User: The target is a type II toxin-antitoxin system RelE/ParE family toxin from Nocardia.

Target sequence: MKYAFEFRPAARRSLRAMPQADAIGLLNALTTLGDDPYAVNPAVKPLTGYAGLYRIRYGNYRAVYRVDDGRLVILVVHAGHRREIYRSL

Starting minibinder: NKEERKRRNKRKAIEYSETMIKLVEEKDFDRLFDVIIDALEEYGEVNGSKFFAILIPGAFEAHKLILKGEDEKALEELKRYLEEVKKQ

This is the structural model for those sequences.
């Protein structure tokens, strides 16, 4: 992978707390970003209202991330159910 | 030096794989999930290491099998991926 992953503690706790089949599916979806986070990906959209944030979906769950091109890092800042993803942003 | 980095990356991947195998044998699946995330973060630090390119998909597959109640198959897969890492 060209980009490293980093997980904020809150994102890690949210992944632990969700149904584990969904958490693994979301992690697997995140790894598809590792070679090129800007490649066309139907699961990815910019996060409305938050410049520089993106979200990737898996089922009813989302991970919110920022791409730091200077460090080649995908920073996962938040994860959760689609209806709750904006609550702590 | 590249040779030292390769040896370190291989050793790290083997250590993660052995830890995951032990956790599956002990049925400590909560800690297994944490170790999978730790390995994923390490993967980026080792700059796309071929050893972690084997380990990470293997860990995801084993975890999926555990969620289906196929613990023995998950263990077989982890052992198979460990041997593949060792061959590199």
């Amino acid at each position: 992978m060209k980009y490293a992953f980093e997980f904020r503690p809150a994102a890690r706790r949210s992944l632990r707390a969700m149904p584990q089949a969904d958490a693994i599916g979301l992690l697997n979806a995140l790894t598809t970003l590792g070679d090129d986070p800007y490649a066309v990906n139907p699961a990815v959209k910019p996060l409305t209202g938050y410049a520089g944030l993106y979200r990737i979906r898996y089922g009813n769950y989302r991970a919110v991330y920022r791409v730091d091109d200077g460090r080649l890092v995908i920073l996962v800042v938040h994860a959760g159910h689609r209806r709750e993803i904006y609550r702590s942003l | 030096n590249k040779e030292e980095r390769k040896r370190r990356n291989k050793r790290k991947a083997i250590e993660y794989s052995e830890t995951m195998i032990k956790l599956v044998e002990e049925k400590d699946f909560d800690r297994l999930f944490d170790v999978i995330i730790d390995a994923l973060e390490e993967y980026g630090e080792v700059n796309g290491s071929k050893f972690f390119a084997i380990l990470i998909p293997g860990a995801f597959e084993a975890h999926k099998l555990i969620l289906k109640g196929e613990d023995e198959k998950a263990l077989e897969e982890l052992k198979r991926y460990l041997e593949e890492v060792k061959k590199q």

All structures and binding effects here are computed predictions, not measurements.

The first trial puts phenylalanine in place of the binder's Leu67, which sits in helix 3 against target Gln20 and Ala21. Gain, loss or no change?

Expert: A predicted loss. The ring keeps target Ala21 but leaves Gln20 to binder His63, and binder Lys64 loses target Ile24. The extra bulk may disturb the local fit.

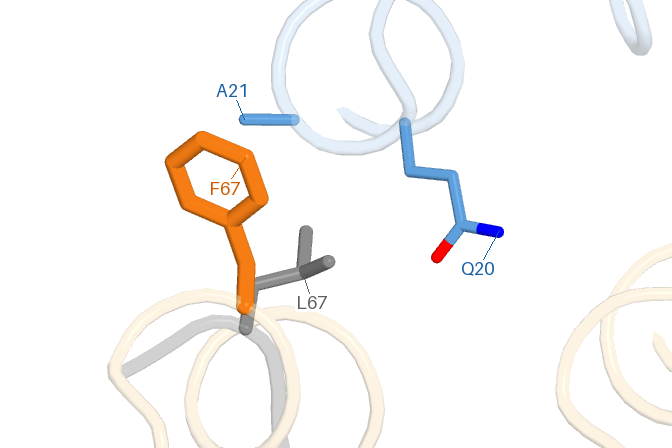
Phenylalanine in place of Leu67 near target Gln20 and Ala21, with the old side chain gray, the new one orange and target residues blue. Dashes in these pictures mark polar contacts in a single prediction; the discussion ignores those that don't recur across predictions.

User: Binder Glu41, in helix 2, touches target Phe7, hydrogen-bonds to its backbone and forms a salt bridge with Arg12. Does arginine in its place weaken the interaction?

Expert: Yes, the modelled interaction weakens. Arginine loses those contacts and only grazes target Ala4, Phe5 and Glu6. A long, positive side chain probably sits badly near the target's Arg12.

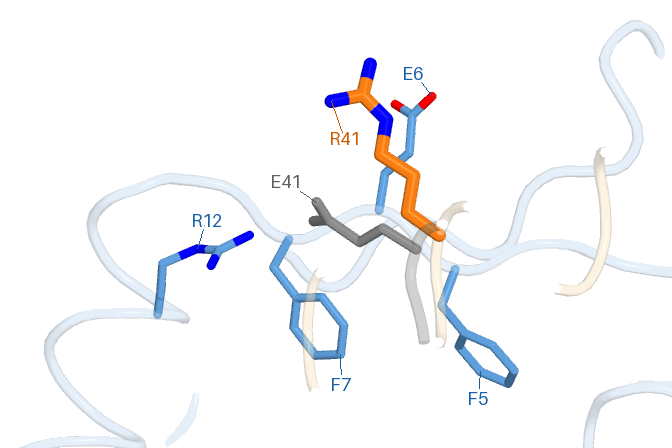
Arginine in place of Glu41, with target Phe5, Glu6, Phe7 and Arg12.

User: Next come glutamate in place of Ile37, tyrosine in place of Asp38 and tryptophan in place of Leu67. Ile37 touches target Phe7 and Arg12, and Asp38 pairs with that arginine. Does binding go down?

Expert: Yes, predicted binding falls sharply. No reliable pose emerges, so contacts cannot explain it, though burying a charge beside target Phe7 could be costly.

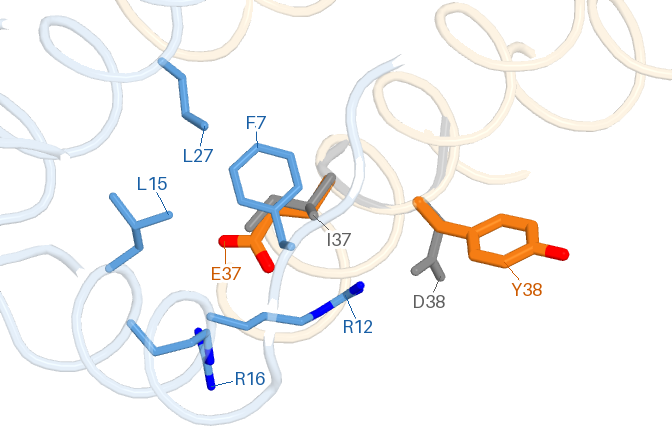
Glutamate in place of Ile37 and tyrosine in place of Asp38, overlaid on the baseline pose near target Phe7 and Arg12.

User: Is the variant with phenylalanine in place of Glu41, the partner of target Phe7 and Arg12, worse than the baseline?

Expert: Yes, it is predicted to be far worse. The ring touches both residues without the polar bonds. The pose shifts, taking binder Phe33 off target Leu15 and Arg16, and binder Ile37 off target Phe7, which suggests too much bulk at position 41.

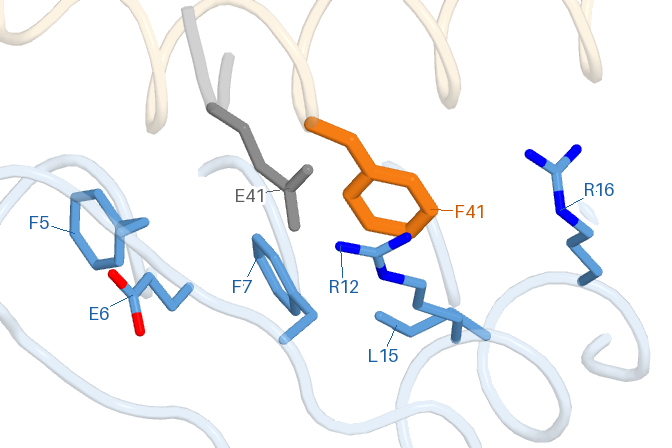
Phenylalanine in place of Glu41, with target Phe7, Arg12, Leu15 and Arg16.

User: Binder Phe33 lies against target Leu15, Arg16, Ala23, Ile24 and Leu27; Glu45 grazes target Ala4, and His63 meets target Ile24. Would leucine in place of Phe33, aspartate in place of Glu45 and phenylalanine in place of His63 strengthen the grip?

Expert: Yes, predicted binding strengthens, and this becomes the baseline. Leu33 keeps target Ala23 and Ile24, Phe63 covers target Gln20 and Ile24, and Asp45 has no lasting contact. Binder Asp30 gains a hydrogen bond to target Gln20 and Ile37 reaches target Leu15, though Leu40 loses target Phe5. A smaller residue at 33 and a greasier one at 63 may seat the helices better, but no mutation can be credited alone.

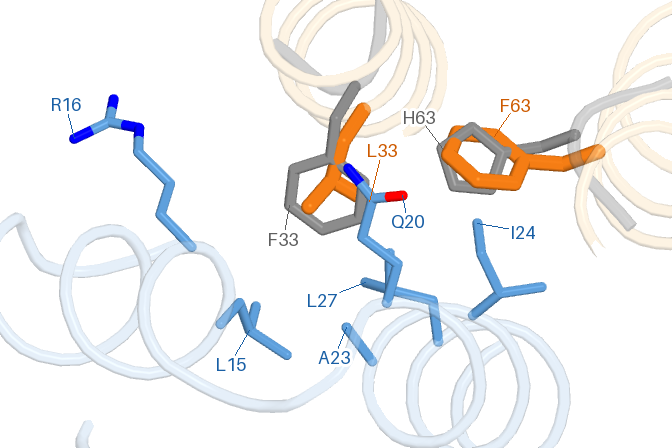
Leucine in place of Phe33 and phenylalanine in place of His63, with target Gln20, Ala23 and Ile24.

User: Binder Phe29 grazes target Gln20, Leu33 touches target Ala23 and Ile24, and Ile37 meets target Phe7, Arg12, Leu15 and Leu27. Weaker or stronger: serine in place of Phe29, tyrosine in place of Leu33 and tryptophan in place of Ile37?

Expert: Weaker, by prediction. Ser29 makes no steady contact, Tyr33 trades target Ala23 for Gln20, and Trp37 adds target Arg16. Binder Asp30 and Asp38 lose their bonds to target Gln20 and Arg12, so the larger rings may displace polar neighbours.

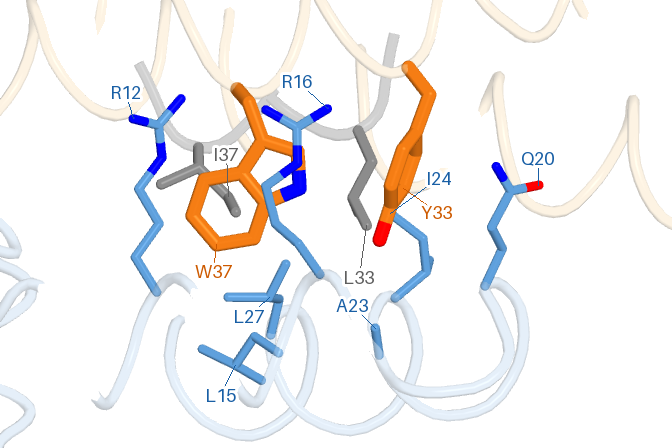
Tryptophan in place of Ile37 and tyrosine in place of Leu33, with target Arg12, Arg16, Gln20 and Ile24.

User: Binder Asp38 pairs with target Arg12, Leu40 touches target Phe7 and Thr31, and Val46 meets target Lys2. Gain, loss or no change from asparagine in place of Asp38, tyrosine in place of Leu40 and glutamine in place of Val46?

Expert: A large computed loss. Asn38 hydrogen-bonds to target Arg12, Tyr40 to target Thr31 and the Leu27 backbone, and Gln46's backbone to that of target Met1. These bonds may not repay a lost charge pair and possible crowding at 40.

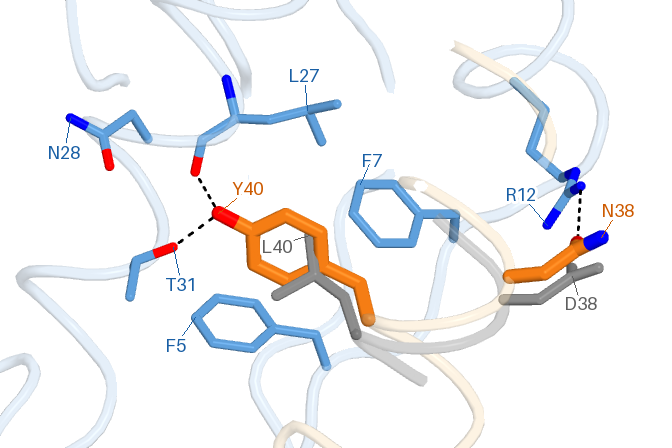
Tyrosine in place of Leu40 and asparagine in place of Asp38, with target Phe7, Arg12, Leu27 and Thr31.

User: Binder Phe60, in helix 3, spans target Ile24, Leu27, Asn28 and Thr31, while Asp38 and Glu41 pair with target Arg12. Do serine in place of Asp38, aspartate in place of Glu41 and leucine in place of Phe60 weaken the interaction?

Expert: Yes, it is expected to weaken. Both salt bridges go, although Ser38 hydrogen-bonds to target Arg12 and Asp41 still holds target Phe7. Leu60 reaches only target Ile24 and Leu27. Lost charge pairing or reduced coverage could be responsible.

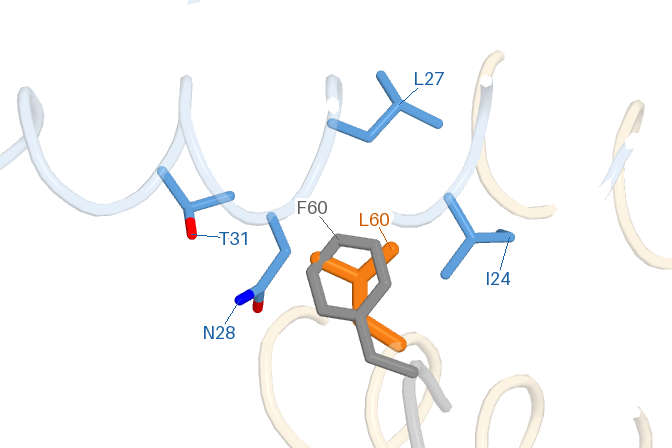
Leucine in place of Phe60, with target Ile24, Leu27, Asn28 and Thr31.

User: With isoleucine in place of Leu40, which touches target Phe7 and Thr31, does binding go down?

Expert: No, predicted binding goes up, and Ile40 joins the baseline. It keeps both contacts and adds target Phe5 and Leu27. Branching nearer the backbone seems to suit this hydrophobic patch between the target's strand and helix.

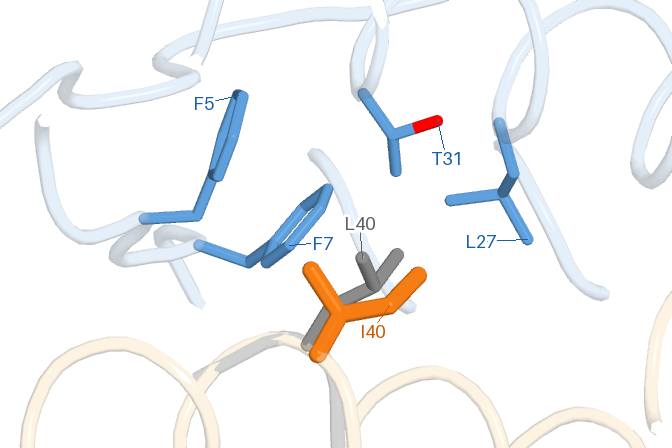
Isoleucine in place of Leu40, with target Phe5, Phe7, Leu27 and Thr31.

User: Binder Phe29 and Leu67 lie by target Gln20, while Ala59 has no steady target contact. Is a variant with tyrosine in place of Phe29, glycine in place of Ala59 and phenylalanine in place of Leu67 worse than the baseline?

Expert: Yes, it is modelled as worse. Tyr29 makes a backbone hydrogen bond with target Gln20 and Phe67 adds target Ile24, but binder Phe63 loses target Gln20. The new ring may fit poorly, or glycine may loosen helix 3.

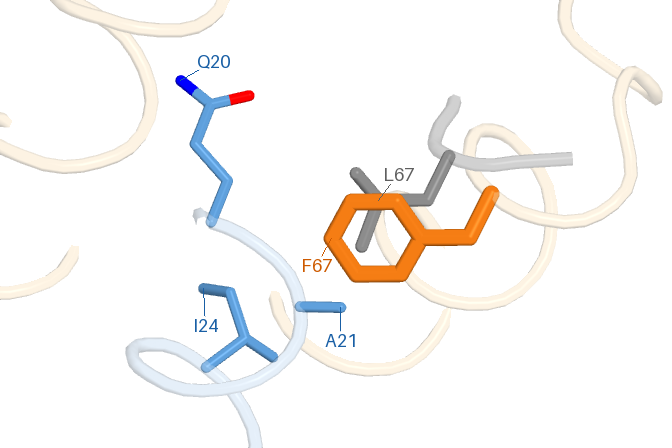
Phenylalanine in place of Leu67, with target Gln20, Ala21 and Ile24.

User: Binder Asp34 forms salt bridges with target Arg12 and Arg16, Asp38 shares the former, and Leu33 touches target Ala23 and Ile24. Would valine in place of Leu33, threonine in place of Asp34 and leucine in place of Asp38 strengthen the grip?

Expert: No, the predicted grip is far weaker, with no dependable pose to inspect. Removing two acids that face arginines is a plausible cause.

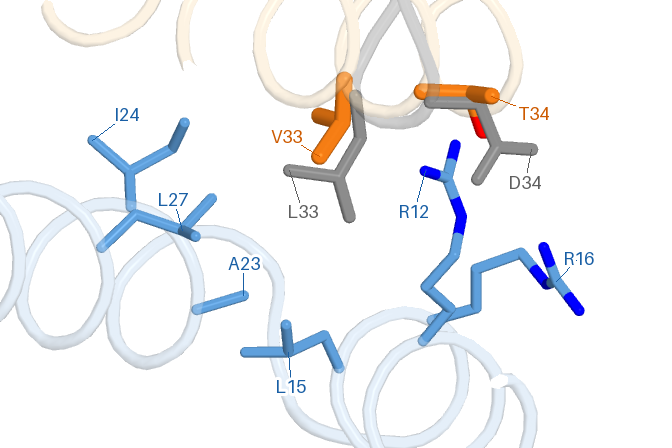
Threonine in place of Asp34 and valine in place of Leu33, overlaid on the baseline pose near target Arg12, Arg16 and Ile24.

User: Take phenylalanine in place of Leu33 and aspartate in place of Phe60, both positions touching target Ile24, plus glutamate in place of the arginine-binding Asp34. Weaker or stronger?

Expert: Much weaker in the prediction, and the pose shifts. Phe33 adds target Arg16 and Gln20, but Glu34 finds no steady partner. Asp60 hydrogen-bonds to target Asn28 while losing Leu27 and Thr31, and binder Ile37 leaves target Phe7, Arg12 and Leu15. The hydrophobic centre of the interface appears disrupted.

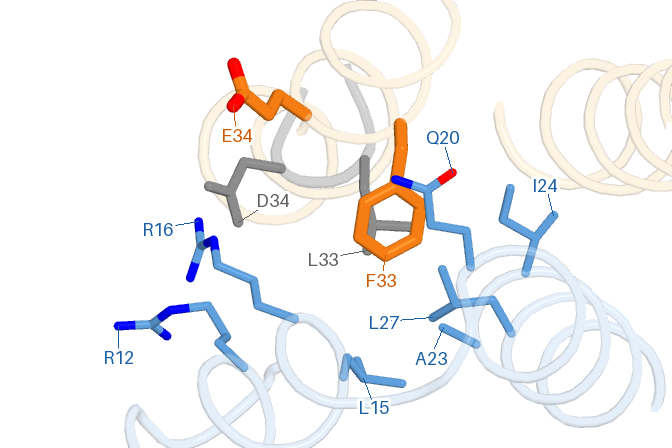
Phenylalanine in place of Leu33 and glutamate in place of Asp34, with target Arg12, Arg16, Gln20 and Ile24.

User: Gain, loss or no change from tyrosine in place of Ile40, which meets target Phe5, Phe7, Leu27 and Thr31?

Expert: A large predicted loss. Tyrosine keeps those partners and hydrogen-bonds to target Thr31. However, binder Leu33 loses target Ala23, Ile37 loses target Leu27, and Asp34 loses its backbone hydrogen bond with target Arg12. The ring probably wedges helix 2 away.

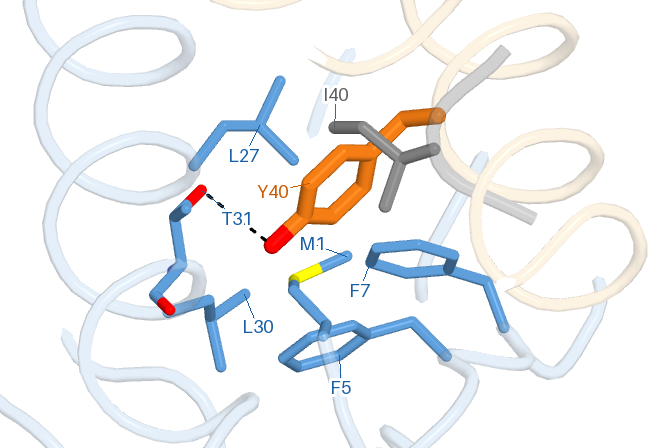
Tyrosine in place of Ile40, with target Phe5, Phe7, Leu27 and Thr31.

User: On this baseline, Leu67 still touches target Gln20 and Ala21. Does phenylalanine in its place, alone, weaken the interaction?

Expert: Yes, the computed interaction weakens. The ring keeps both partners and adds target Ile24, so the contacts do not explain the loss, but it agrees with the first trial.

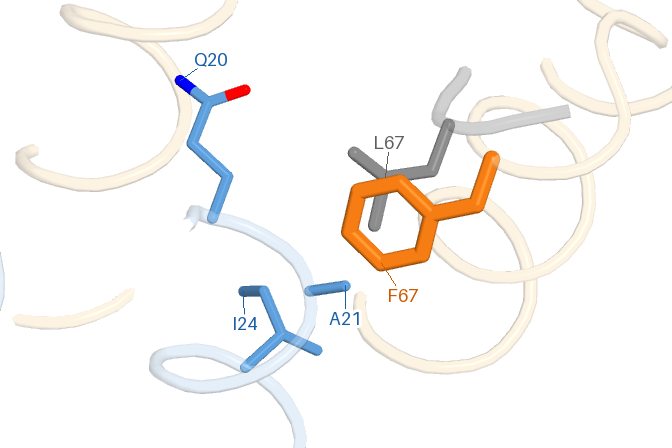
Phenylalanine in place of Leu67, beside target Gln20, Ala21 and Ile24.

User: Binder Glu41 now contacts target Glu6, Phe7 and Arg12. With valine in its place, does binding go down?

Expert: No, predicted binding stays about level, and the baseline keeps Glu41. Valine only touches target Phe7, which binder Ile40 loses. Glutamate's polar bonds therefore seem dispensable here, and arginine and phenylalanine may have suffered more from size or charge.

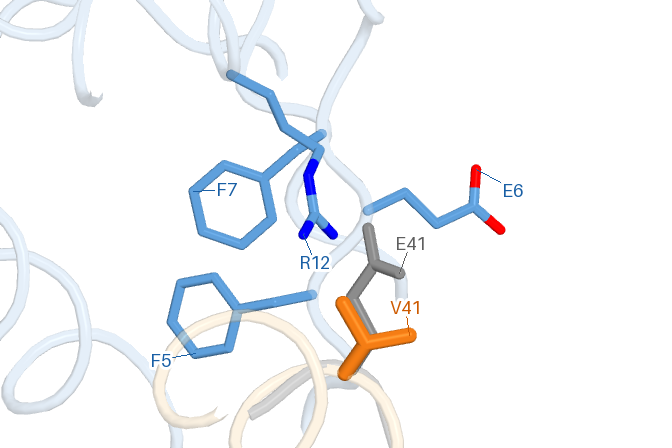
Valine in place of Glu41, with target Phe5, Glu6, Phe7 and Arg12.

User: Binder Leu33, Ile37 and Ile40 together cover target residues including Phe7, Leu15, Ile24 and Leu27. Would phenylalanine in place of Leu33, serine in place of Ile37 and valine in place of Ile40 strengthen the grip?

Expert: No, it is expected to weaken greatly, and no trustworthy pose shows why. Shrinking both isoleucines may leave that hydrophobic surface poorly covered.

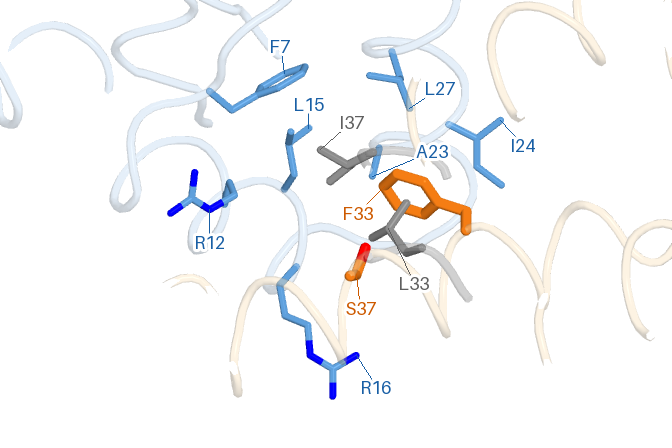
Phenylalanine in place of Leu33 and serine in place of Ile37, overlaid on the baseline pose near target Phe7, Leu15 and Leu27.

User: Binder Ile36 grazes target Ile24, which Phe60 and Phe63 both press against. Weaker or stronger: methionine in place of Ile36, glutamate in place of Phe60 and tyrosine in place of Phe63?

Expert: Far weaker, as modelled. Met36 rests on target Ile24 and Tyr63 adds target Ala21, while binder Leu33 trades target Ile24 for Arg16. Like aspartate, Glu60 hydrogen-bonds to target Asn28 but loses Leu27 and Thr31. Charge on that patch is a likely cost, though it is not tested alone.

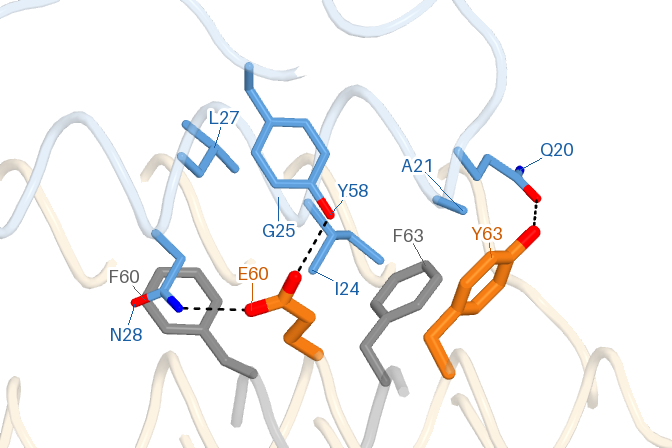
Glutamate in place of Phe60 and tyrosine in place of Phe63, with target Gln20, Ile24, Leu27 and Asn28.

User: Which design is best overall?

Expert: The baseline carrying Leu33, Ile40, Asp45 and Phe63, predicted to bind far better than the start: NKEERKRRNKRKAIEYSETMIKLVEEKDFDRLLDVIIDAIEEYGDVNGSKFFAILIPGAFEAFKLILKGEDEKALEELKRYLEEVKKQ

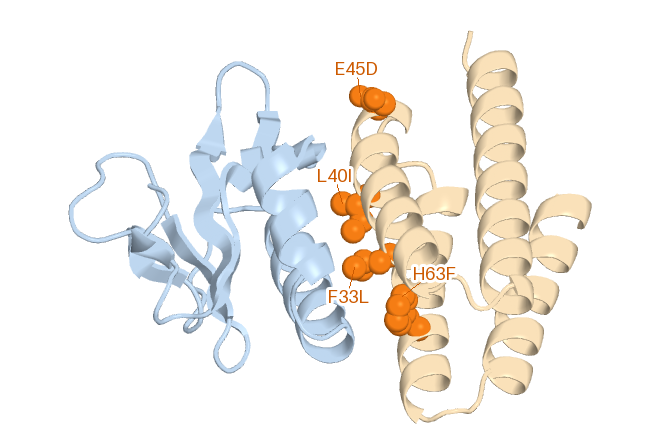
The final complex, with the target pale blue, the binder pale orange and side chains that differ from the start as orange spheres.

User: What does this target want from a binder?

Expert: The predictions favor medium-sized hydrophobic side chains along binder helix 2: leucine at 33 against target Ala23 and Ile24, and isoleucines at 37 and 40 around target Phe7 and Leu27. Beside them, aspartates at 34 and 38 meet the target's Arg12 and Arg16 patch, and binder Asp30 bonds to target Gln20. Position 41 accepts glutamate or valine. On helix 3, they favor phenylalanines at 60 and 63 around target Ile24, with leucine at 67.

Single mutations argue against tyrosine at 40, arginine or phenylalanine at 41, and phenylalanine at 67. Combined mutations suggest, less firmly, avoiding polar residues at 37, acids at 60, and replacement of the aspartates at 34 and 38. Added contacts seem to matter less than a fit that leaves neighbouring side chains seated.